Target: a VRR-NUC domain-containing protein from Bacillota, possibly a single domain of it.

Target sequence: MRERDVESYLKTNIERIGGMCLKFVSPGKSGVPDRICLLPNGRQFFVELKAPGKKLTALQRKVKKQFMQLGHTVFVADCKKEVDEIIDYVTGRWPE

Starting nanobody, numbered sequentially along the chain: EVQLVESGGRLVRTGGSLRLSCAASGRILSDTLMGWFRQAPGKEREVVAAINWGLGIAWHADFVKGRFTISRDNAKNTVYLQMNSLKPEDTAVYYCAARQLGTRGRSYLYWGQGTQVTVSS

A model of the two together, with the target as the first chain:
Amino acid sequence: MRERDVESYLKTNIERIGGMCLKFVSPGKSGVPDRICLLPNGRQFFVELKAPGKKLTALQRKVKKQFMQLGHTVFVADCKKEVDEIIDYVTGRWPE
Amino acid sequence: EVQLVESGGRLVRTGGSLRLSCAASGRILSDTLMGWFRQAPGKEREVVAAINWGLGIAWHADFVKGRFTISRDNAKNTVYLQMNSLKPEDTAVYYCAARQLGTRGRSYLYWGQGTQVTVSS
């Protein structure tokens, strides 16, 4: 499974719950998350996607920390299971 | 690491109202899911409601929908459970829980010690 497959799965599942999952690009800042996801009622979060088994780079970890310190949520996913956990979280459901 | 302390449990009459509080020590990260659970004597612990810390999106179990409301106050580092129209079957120890998403499917789960709610007829 490639990062592209995880990204596609994320996009599909965000759309299934009424959201939008868009590519996030910041030309002036390296290490920003790959995706911004928008949900109904003005809610949003970010997702950093990795190929299975790959970890965040040091820069990505720093940027994630910066975003979260400002109160913005950044999830990381490298497989479909982790995407499912994100969906549970953003719908407020306690995982079974 | 997060430590959770519940408070507010007491004896109330059927039809009454009660608000439970769960104070967290330490920083709650925006990717944390907070939940209320309950366990009556001789029964399994069951989820009552949950709320994600970063987005404030709440979920309530069907058996409490319309009667209980979970909320959070980021400034006070606190999660609440407002309980209205209480019934004797709501009698239980209520627990606060926090679940932080980890990487690669690992998550970290923290529990409070519980607070007793008793609903008399």
């Amino acid at each position: 499974m490639r990062e592209r497959d995880v990204e596609s799965y994320l996009k599909t599942n965000i759309e299934r719950i009424g959201g939008m999952c868009l590519k996030f690009v910041s030309p002036g800042k390296s290490g920003v998350p790959d995706r911004i996801c928008l949900l109904p009622n003005g809610r949003q979060f970010f997702v950093e996607l990795k190929a299975p088994g790959k970890k965040l780079t040091a820069l990505q970890r720093k940027v994630k920390k910066q975003f979260m310190q400002l109160g913005h949520t950044v999830f990381v996913a490298d497989c479909k299971k982790e995407v499912d956990e994100i969906i549970d979280y953003v719908t407020g459901r306690w995982p079974e | 690491e997060v430590q959770l302390v519940e408070s507010g449990g007491r004896l109330v009459r059927t039809g009454g109202s009660l608000r439970l509080s769960c104070a967290a020590s330490g920083r709650i990260l925006s990717d944390t899911l907070m939940g209320w659970f309950r366990q009556a004597p001789g029964k399994e612990r069951e989820v009552v409601a949950a709320i994600n810390w970063g987005l404030g999106i709440a979920w309530h179990a069907d058996f409490v929908k319309g009667r209980f409301t979970i909320s959070r106050d980021n400034a006070k580092n606190t999660v609440y459970l407002q309980m209205n129209s209480l019934k004797p079957e709501d009698t239980a120890v209520y627990y606060c829980a926090a679940r932080q998403l980890g990487t690669r499917g690992r998550s970290y789960l923290y529990w409070g010690q519980g607070t007793q709610v008793t609903v008399s007829s």

All structures and binding effects here are a model's predictions, presumably reasonable ones, and none has been measured.

## Mutant 1

Changing binder Gly35 to Ile, Ile57 to Phe and Trp59 to Tyr gives a far poorer predicted binder than the starting nanobody, which remains the working design. Originally, Gly35 grazes target Trp94, Ile57 rests against target Arg43 and Thr91, and Trp59 covers target Gly92 and Arg93. The mutant has no reliable pose, so the cause is unclear.

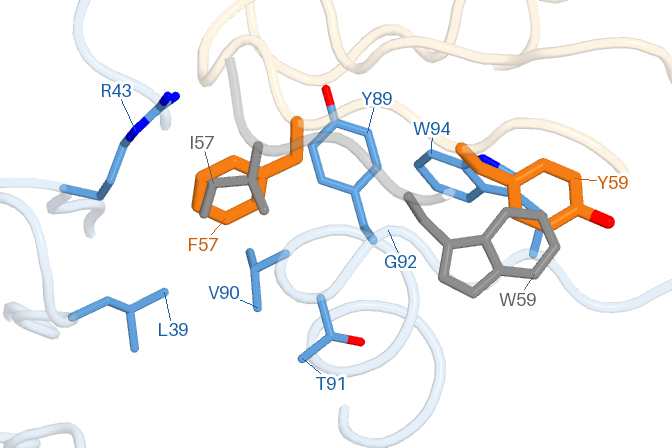
Ile57 to Phe and Trp59 to Tyr near target Arg43, Thr91 and Gly92, with old side chains gray, new ones orange and target residues blue. These views use one predicted model apiece and draw its polar contacts as dashes; the text counts only contacts that most of the models share.

## Mutant 2

Ala50 to Thr, Leu55 to Asn, Arg104 to His and Gly105 to Gln are together strongly disfavored by the calculation. In the working design, Ala50 touches target Trp94, while Leu55 meets target Val90 and hydrogen-bonds through its backbone to target Arg43. Binder Arg104 and Gly105 lie by target Lys55 and Glu82, respectively. No dependable complex emerges to show which change matters.

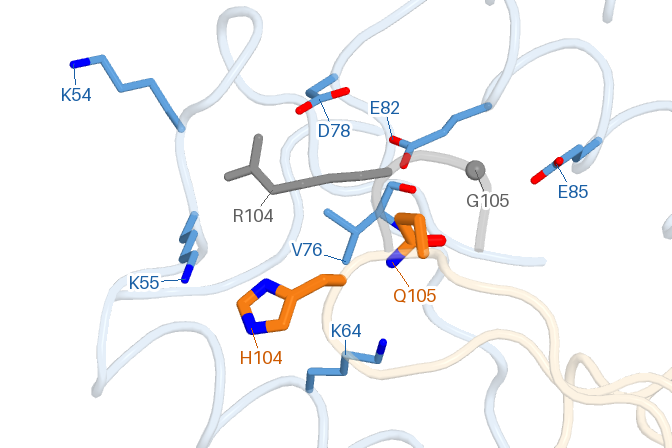
Arg104 to His and Gly105 to Gln, overlaid on the earlier pose near target Lys55 and Glu82.

## Mutant 3

With Asp31 to Asn, Asn52 to Asp and Arg104 to Ser, the nanobody is predicted to bind much worse. The original residues contact target Met68, Tyr89 and Lys55, respectively, and Asn52 also hydrogen-bonds to the Tyr89 backbone. A charged Asp side chain cannot donate such a bond, though the mutant's placement is too uncertain to confirm this explanation.

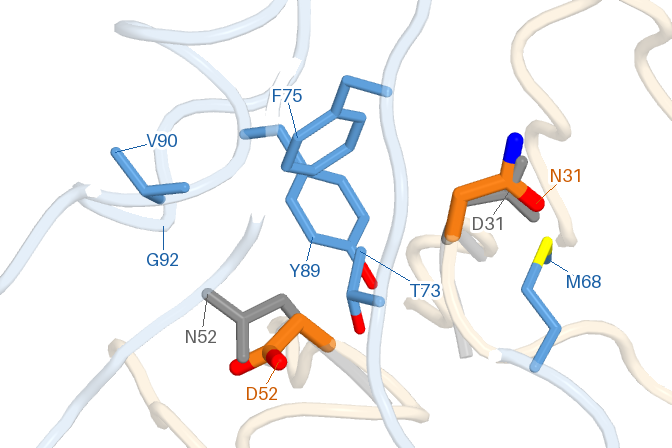
Asp31 to Asn and Asn52 to Asp near target Met68, Phe75 and Tyr89.

## Mutant 4

Asp31 to Leu alone underperforms badly in silico. This CDR1 position lies against target Met68, seemingly a suitable neighbor for leucine, yet the mutant cannot be placed with confidence. The position may need a compact, polar side chain.

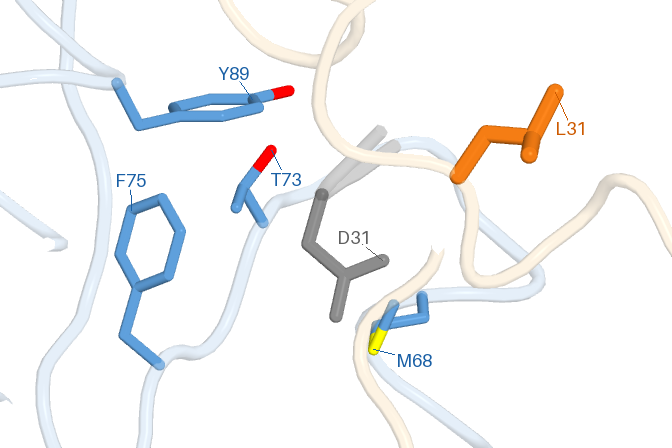
Asp31 to Leu, overlaid on the earlier pose near target Met68 and Phe75.

## Mutant 5

Combining Asn52 to Asp, Arg104 to Leu and Leu109 to Asn is expected to make a weaker binder. The old side chains meet target Tyr89, Lys55 and Trp94, respectively, and the new contacts are uncertain. Losing a hydrogen-bond donor at binder position 52 or a nonpolar partner for target Trp94 could each contribute.

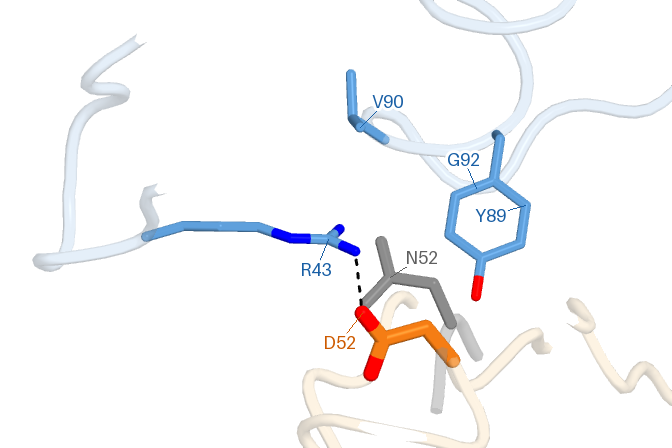
Asn52 to Asp near target Tyr89, Val90 and Gly92.

## Mutant 6

The calculation strongly disfavors Asp31 to Ile, Leu101 to Phe and Thr103 to Lys. Before the change, Asp31 touches target Met68, Leu101 sits against target Phe75 and Tyr89, and Thr103 has no lasting partner. There is no trustworthy new pose. As in mutant 4, binder position 31 turns hydrophobic, but the other substitutions may also hurt.

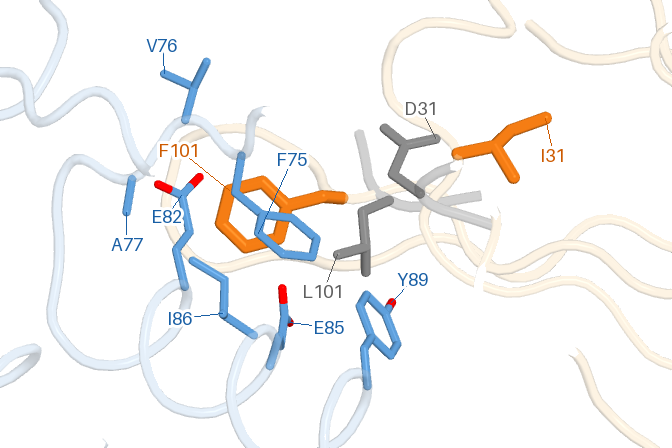
Leu101 to Phe and Asp31 to Ile, with target Phe75, Ile86 and Tyr89.

## Mutant 7

On its own, Trp59 to Tyr is predicted to bind about as well as the working design and is not kept. Either ring covers target Gly92 and Arg93, and binder Leu55 picks up a contact with target Tyr89. The indole appears dispensable, and this substitution alone is unlikely to explain mutant 1.

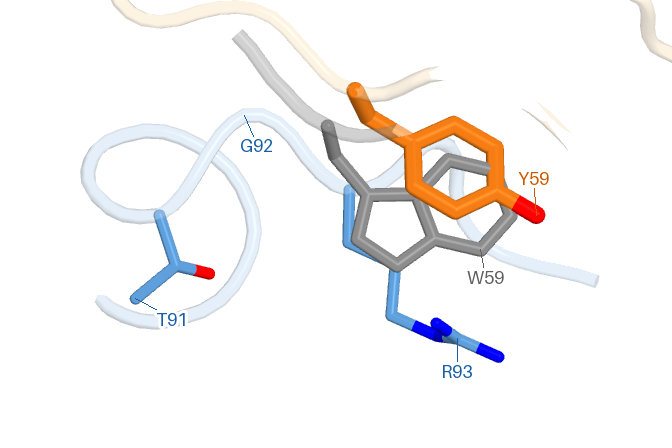
Trp59 to Tyr beside target Thr91, Gly92 and Arg93.

## Mutant 8

Arg104 to Ser makes essentially no difference in silico, so the working design stays. Arginine leans on target Lys55, whereas serine only brushes target Lys55 and Val76. Binder Leu55 again gains contact with target Tyr89. The long, positive side chain seems to offer little net benefit beside a lysine.

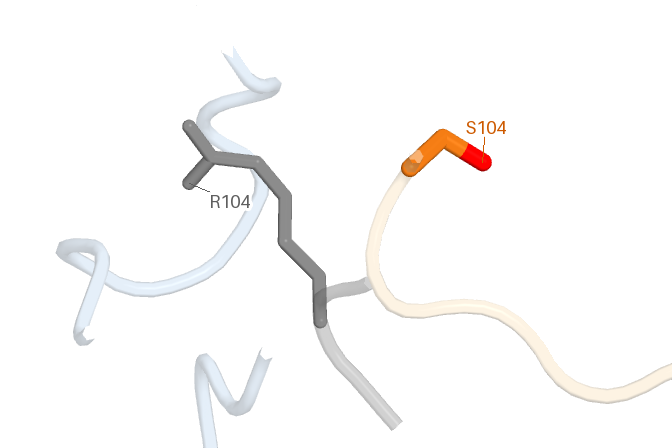
Arg104 to Ser, with the old binder overlaid on the new pose and no target residue near enough to draw.

## Mutant 9

Asp31 to Asn, Asn52 to Ser, Ala58 to Thr and Leu101 to Val yield a better predicted binder, which becomes the working design. Val101 retains target Phe75 and Tyr89 and adds target Glu85 and Ile86. Asn31 contacts target Phe75 where Asp met target Met68. Ser52 stays against target Tyr89 without the former hydrogen bond, and Thr58, like Ala, hardly reaches target Thr91.

Elsewhere, binder Leu55 meets target Tyr89, binder Gly102 forms a backbone-to-backbone hydrogen bond with target Val76, and binder Arg104 bonds to the backbone of target Lys54. The shorter valine may let CDR3 settle closer to the target's strand and helix, but its effect cannot be separated from the other substitutions.

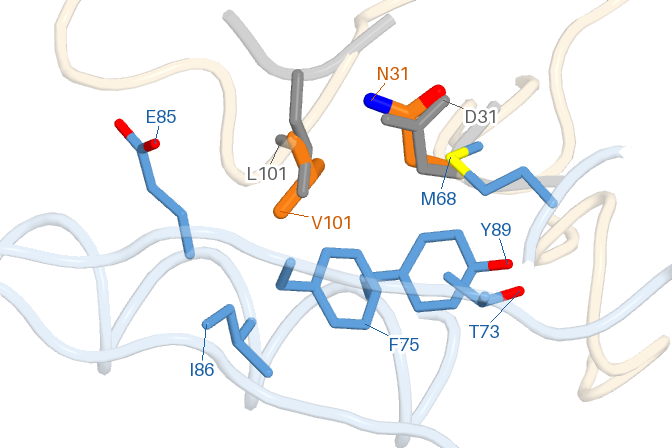
Leu101 to Val and Asp31 to Asn among target Met68, Phe75, Glu85, Ile86 and Tyr89.

## Mutant 10

A much weaker binder is expected from Ser52 to Asn, Gly54 to Asn and Arg99 to Pro. In the working design, Ser52 and the Gly54 backbone engage target Tyr89, while Arg99 forms a salt bridge with target Glu85 and lies along target Trp94 and Pro95. Proline cannot supply that charge, and replacing glycine may strain CDR2, but no credible pose is available to check either idea.

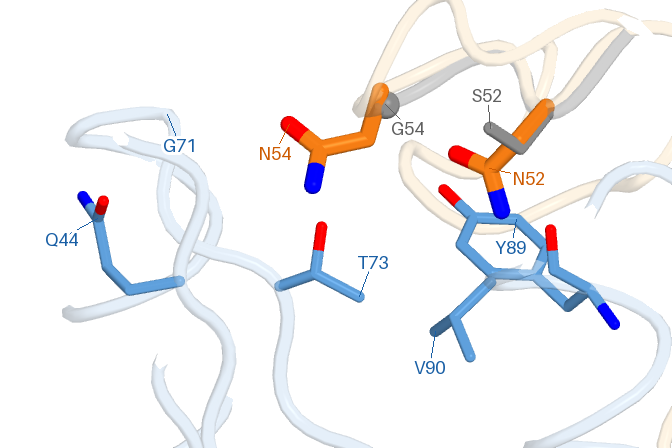
Gly54 to Asn and Ser52 to Asn, overlaid on the earlier pose near target Tyr89 and Val90.

## Mutant 11

The single substitution Ile57 to Phe is predicted to bind worse and is dropped. Both side chains touch target Arg43, Val90 and Thr91, so the contacts do not explain the loss. A branched aliphatic group may simply fit better than a flat ring.

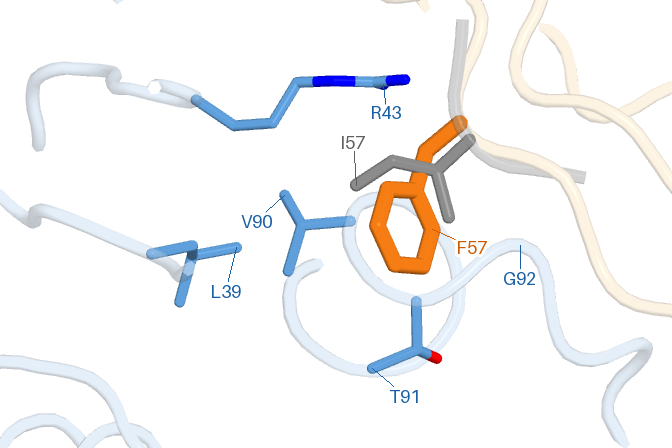
Ile57 to Phe beside target Arg43, Val90 and Thr91.

## Mutant 12

Arg104 to Gly outperforms the working design in silico and is carried forward. Arginine's contacts with target Lys54, Lys55 and Val76 give way to hydrogen bonds from the glycine backbone to target Lys55 and Glu82, while binder Gly105 loses its bond to that glutamate. Since serine is neutral in the earlier background, the benefit may come from glycine's backbone freedom more than from removing the charge.

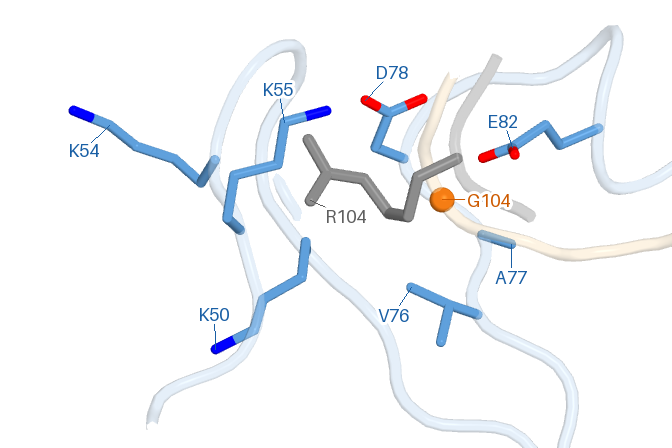
Arg104 to Gly near target Lys54, Lys55, Val76 and Glu82.

## Mutant 13

Thr32 to Tyr, Trp59 to Leu and Leu109 to Val are favored by the calculation, and all join the working design. Their partners are unchanged: Tyr32 skims target Tyr89, Leu59 covers target Gly92 and Arg93, and Val109 meets target Trp94. Binder Gly105 regains its backbone hydrogen bond to target Glu82. Smaller nonpolar side chains may ease the fit, although the contacts single out no substitution.

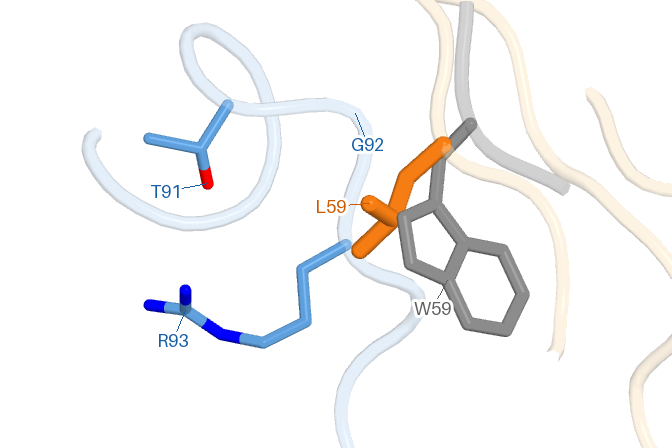
Trp59 to Leu beside target Thr91, Gly92 and Arg93.

## Mutant 14

Ser30 to Arg, Tyr32 to Asn and Ser52 to Thr produce a far poorer predicted binder. Arg30 trades serine's hydrogen bond with target Thr73 for one to the backbone of target Gly71, and binder Asn31 loses the contact it has with target Met68 in the working design. All three substituted positions meet target Tyr89 much as before. A displaced CDR1 is one possible cause.

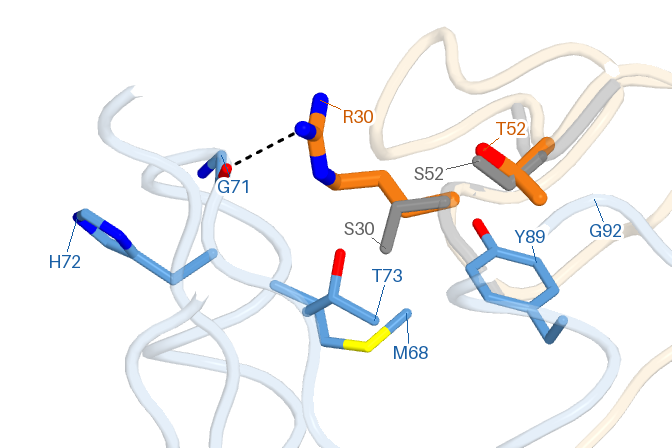
Ser30 to Arg and Ser52 to Thr near target Gly71, Thr73 and Tyr89.

## Mutant 15

The mutant carrying Ser52 to Asn, Val101 to Pro and Gly104 to Ser is predicted to bind far worse. Pro101 keeps target Phe75 but loses target Glu85, Ile86 and Tyr89, and binder Gly102 no longer bonds to target Val76. Asn52 recovers its bond to the target Tyr89 backbone, Ser104 preserves the backbone bond to target Glu82, and binder Leu29 reaches target Met68. The losses in CDR3 plausibly outweigh the gains.

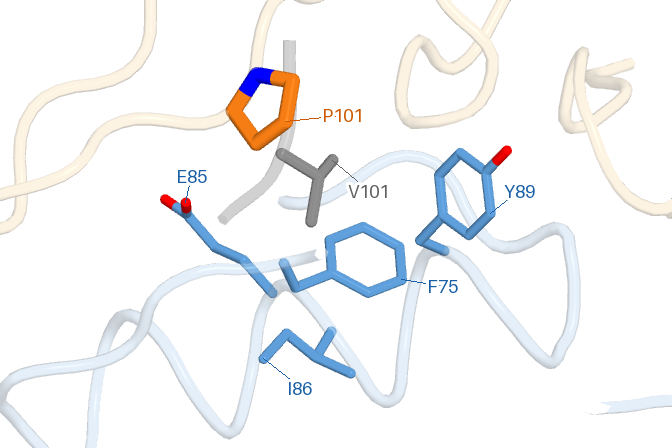
Val101 to Pro with target Phe75, Glu85, Ile86 and Tyr89.

## Mutant 16

Together, Tyr32 to Leu, Ile57 to Ser, Gly102 to Tyr and Gly105 to Lys underperform by a wide margin in silico. Binder positions 102 and 105 lose their backbone hydrogen bonds to target Val76 and Glu82, although binder Thr103 now touches both. Ser57 hydrogen-bonds to target Arg43 and the Val90 backbone, but binder Leu55 loses its bond to that arginine. Leu32 remains marginal. The new contacts apparently cannot make up for the lost backbone bonds.

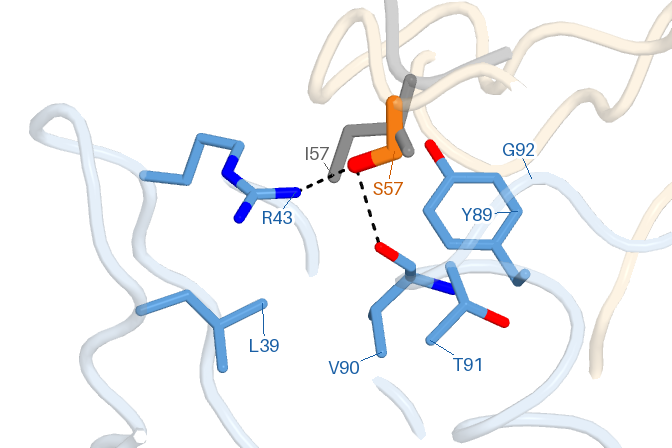
Ile57 to Ser beside target Arg43, Val90 and Thr91.

## Mutant 17

Leu59 to Trp, Gln100 to Asn and Val101 to Leu are heavily disfavored by the calculation. Trp59 lies on target Trp94 instead of Gly92 and Arg93, Leu101 retains only target Tyr89, and binder position 100 still lacks a stable partner. Binder Gly54 and Leu55 lose their backbone bonds to the target, while CDR1 gains contacts at target Met68 and Gln69. This suggests that the whole nanobody shifts, even though two substitutions merely restore starting residues.

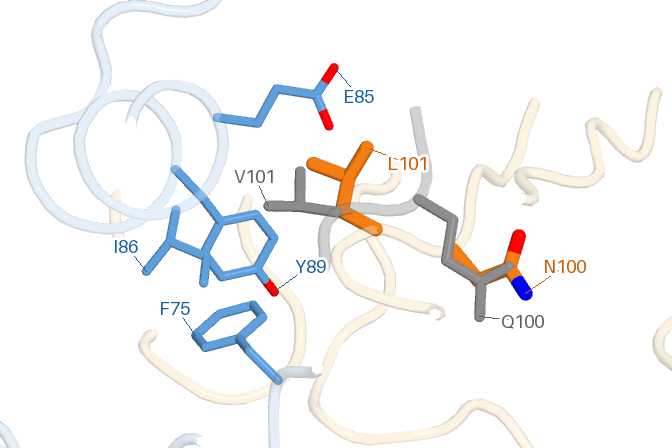
Val101 to Leu and Gln100 to Asn near target Phe75, Ile86 and Tyr89.

## Mutant 18

With Ser52 to Asn, Leu59 to Trp and Val101 to Pro, the nanobody is expected to be a much weaker binder. The replaced residues contact target Phe75 and several positions from Glu85 to Arg93, and the mutant finds no convincing pose. It shares Asn52 and Pro101 with mutant 15, so proline may again disturb CDR3, though neither mutant isolates it.

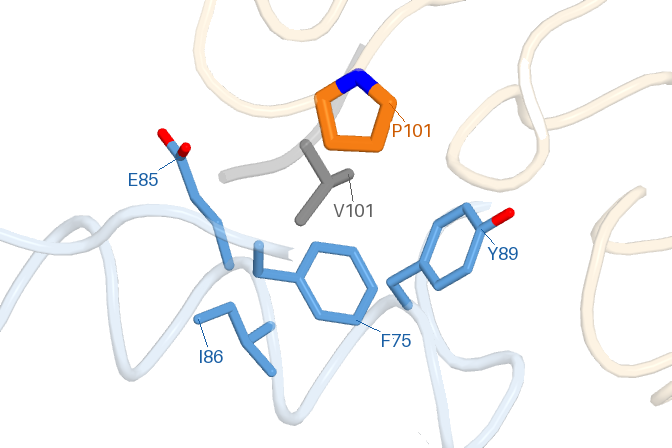
Val101 to Pro near target Phe75, Glu85, Ile86 and Tyr89.

## Mutant 19

Ser30 to Tyr, Val101 to Met and Thr103 to Tyr give a poorer predicted binder. Tyr30 spreads over target Met68, Thr73 and Val74, hydrogen-bonding to the Val74 backbone instead of Thr73. Met101 gains target Pro95 but leaves target Phe75 and Ile86, and Tyr103 stays peripheral. Binder Leu55 also loses its bond to target Arg43, among other lost contacts. Longer side chains seem to reach new partners at the expense of the existing fit.

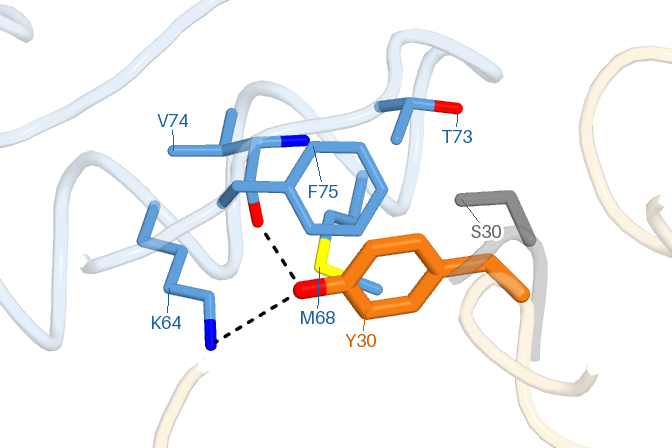
Ser30 to Tyr beside target Met68, Thr73 and Val74.

## Resulting design

Mutant 13 is the best design overall and is predicted to bind far better than the start. It carries Asp31 to Asn, Thr32 to Tyr, Asn52 to Ser, Ala58 to Thr, Trp59 to Leu, Leu101 to Val, Arg104 to Gly and Leu109 to Val.

Its sequence: EVQLVESGGRLVRTGGSLRLSCAASGRILSNYLMGWFRQAPGKEREVVAAISWGLGITLHADFVKGRFTISRDNAKNTVYLQMNSLKPEDTAVYYCAARQVGTGGRSYVYWGQGTQVTVSS

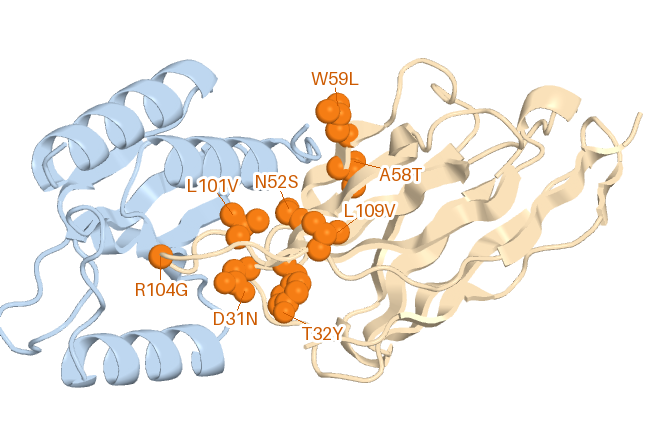
The whole final complex, with the target pale blue, the binder pale orange and side chains that differ from the start as orange spheres.

## What this target wants

The predictions favor compact nonpolar side chains over much of the interface: binder Val101 against target Phe75, Ile86 and Tyr89, and binder Leu55, Ile57 and Leu59 along target Tyr89 to Arg93. Binder Leu33, Phe37, Ala50, Ala97 and Val109 surround target Trp94.

They also favor small polar residues at binder positions 30, 31 and 52, and the best design keeps Arg99 paired with target Glu85. Glycines at binder positions 54, 102, 104 and 105 provide backbone hydrogen bonds to target Tyr89, Val76 and Glu82.

Single substitutions give the clearest guidance: in the binder, the calculation prefers Gly to Arg at 104 and disfavors Leu at 31 and Phe at 57. Less certainly, because they come only in combinations, it argues against proline at 99 or 101, larger residues at 30 or 101, and replacing the interface glycines.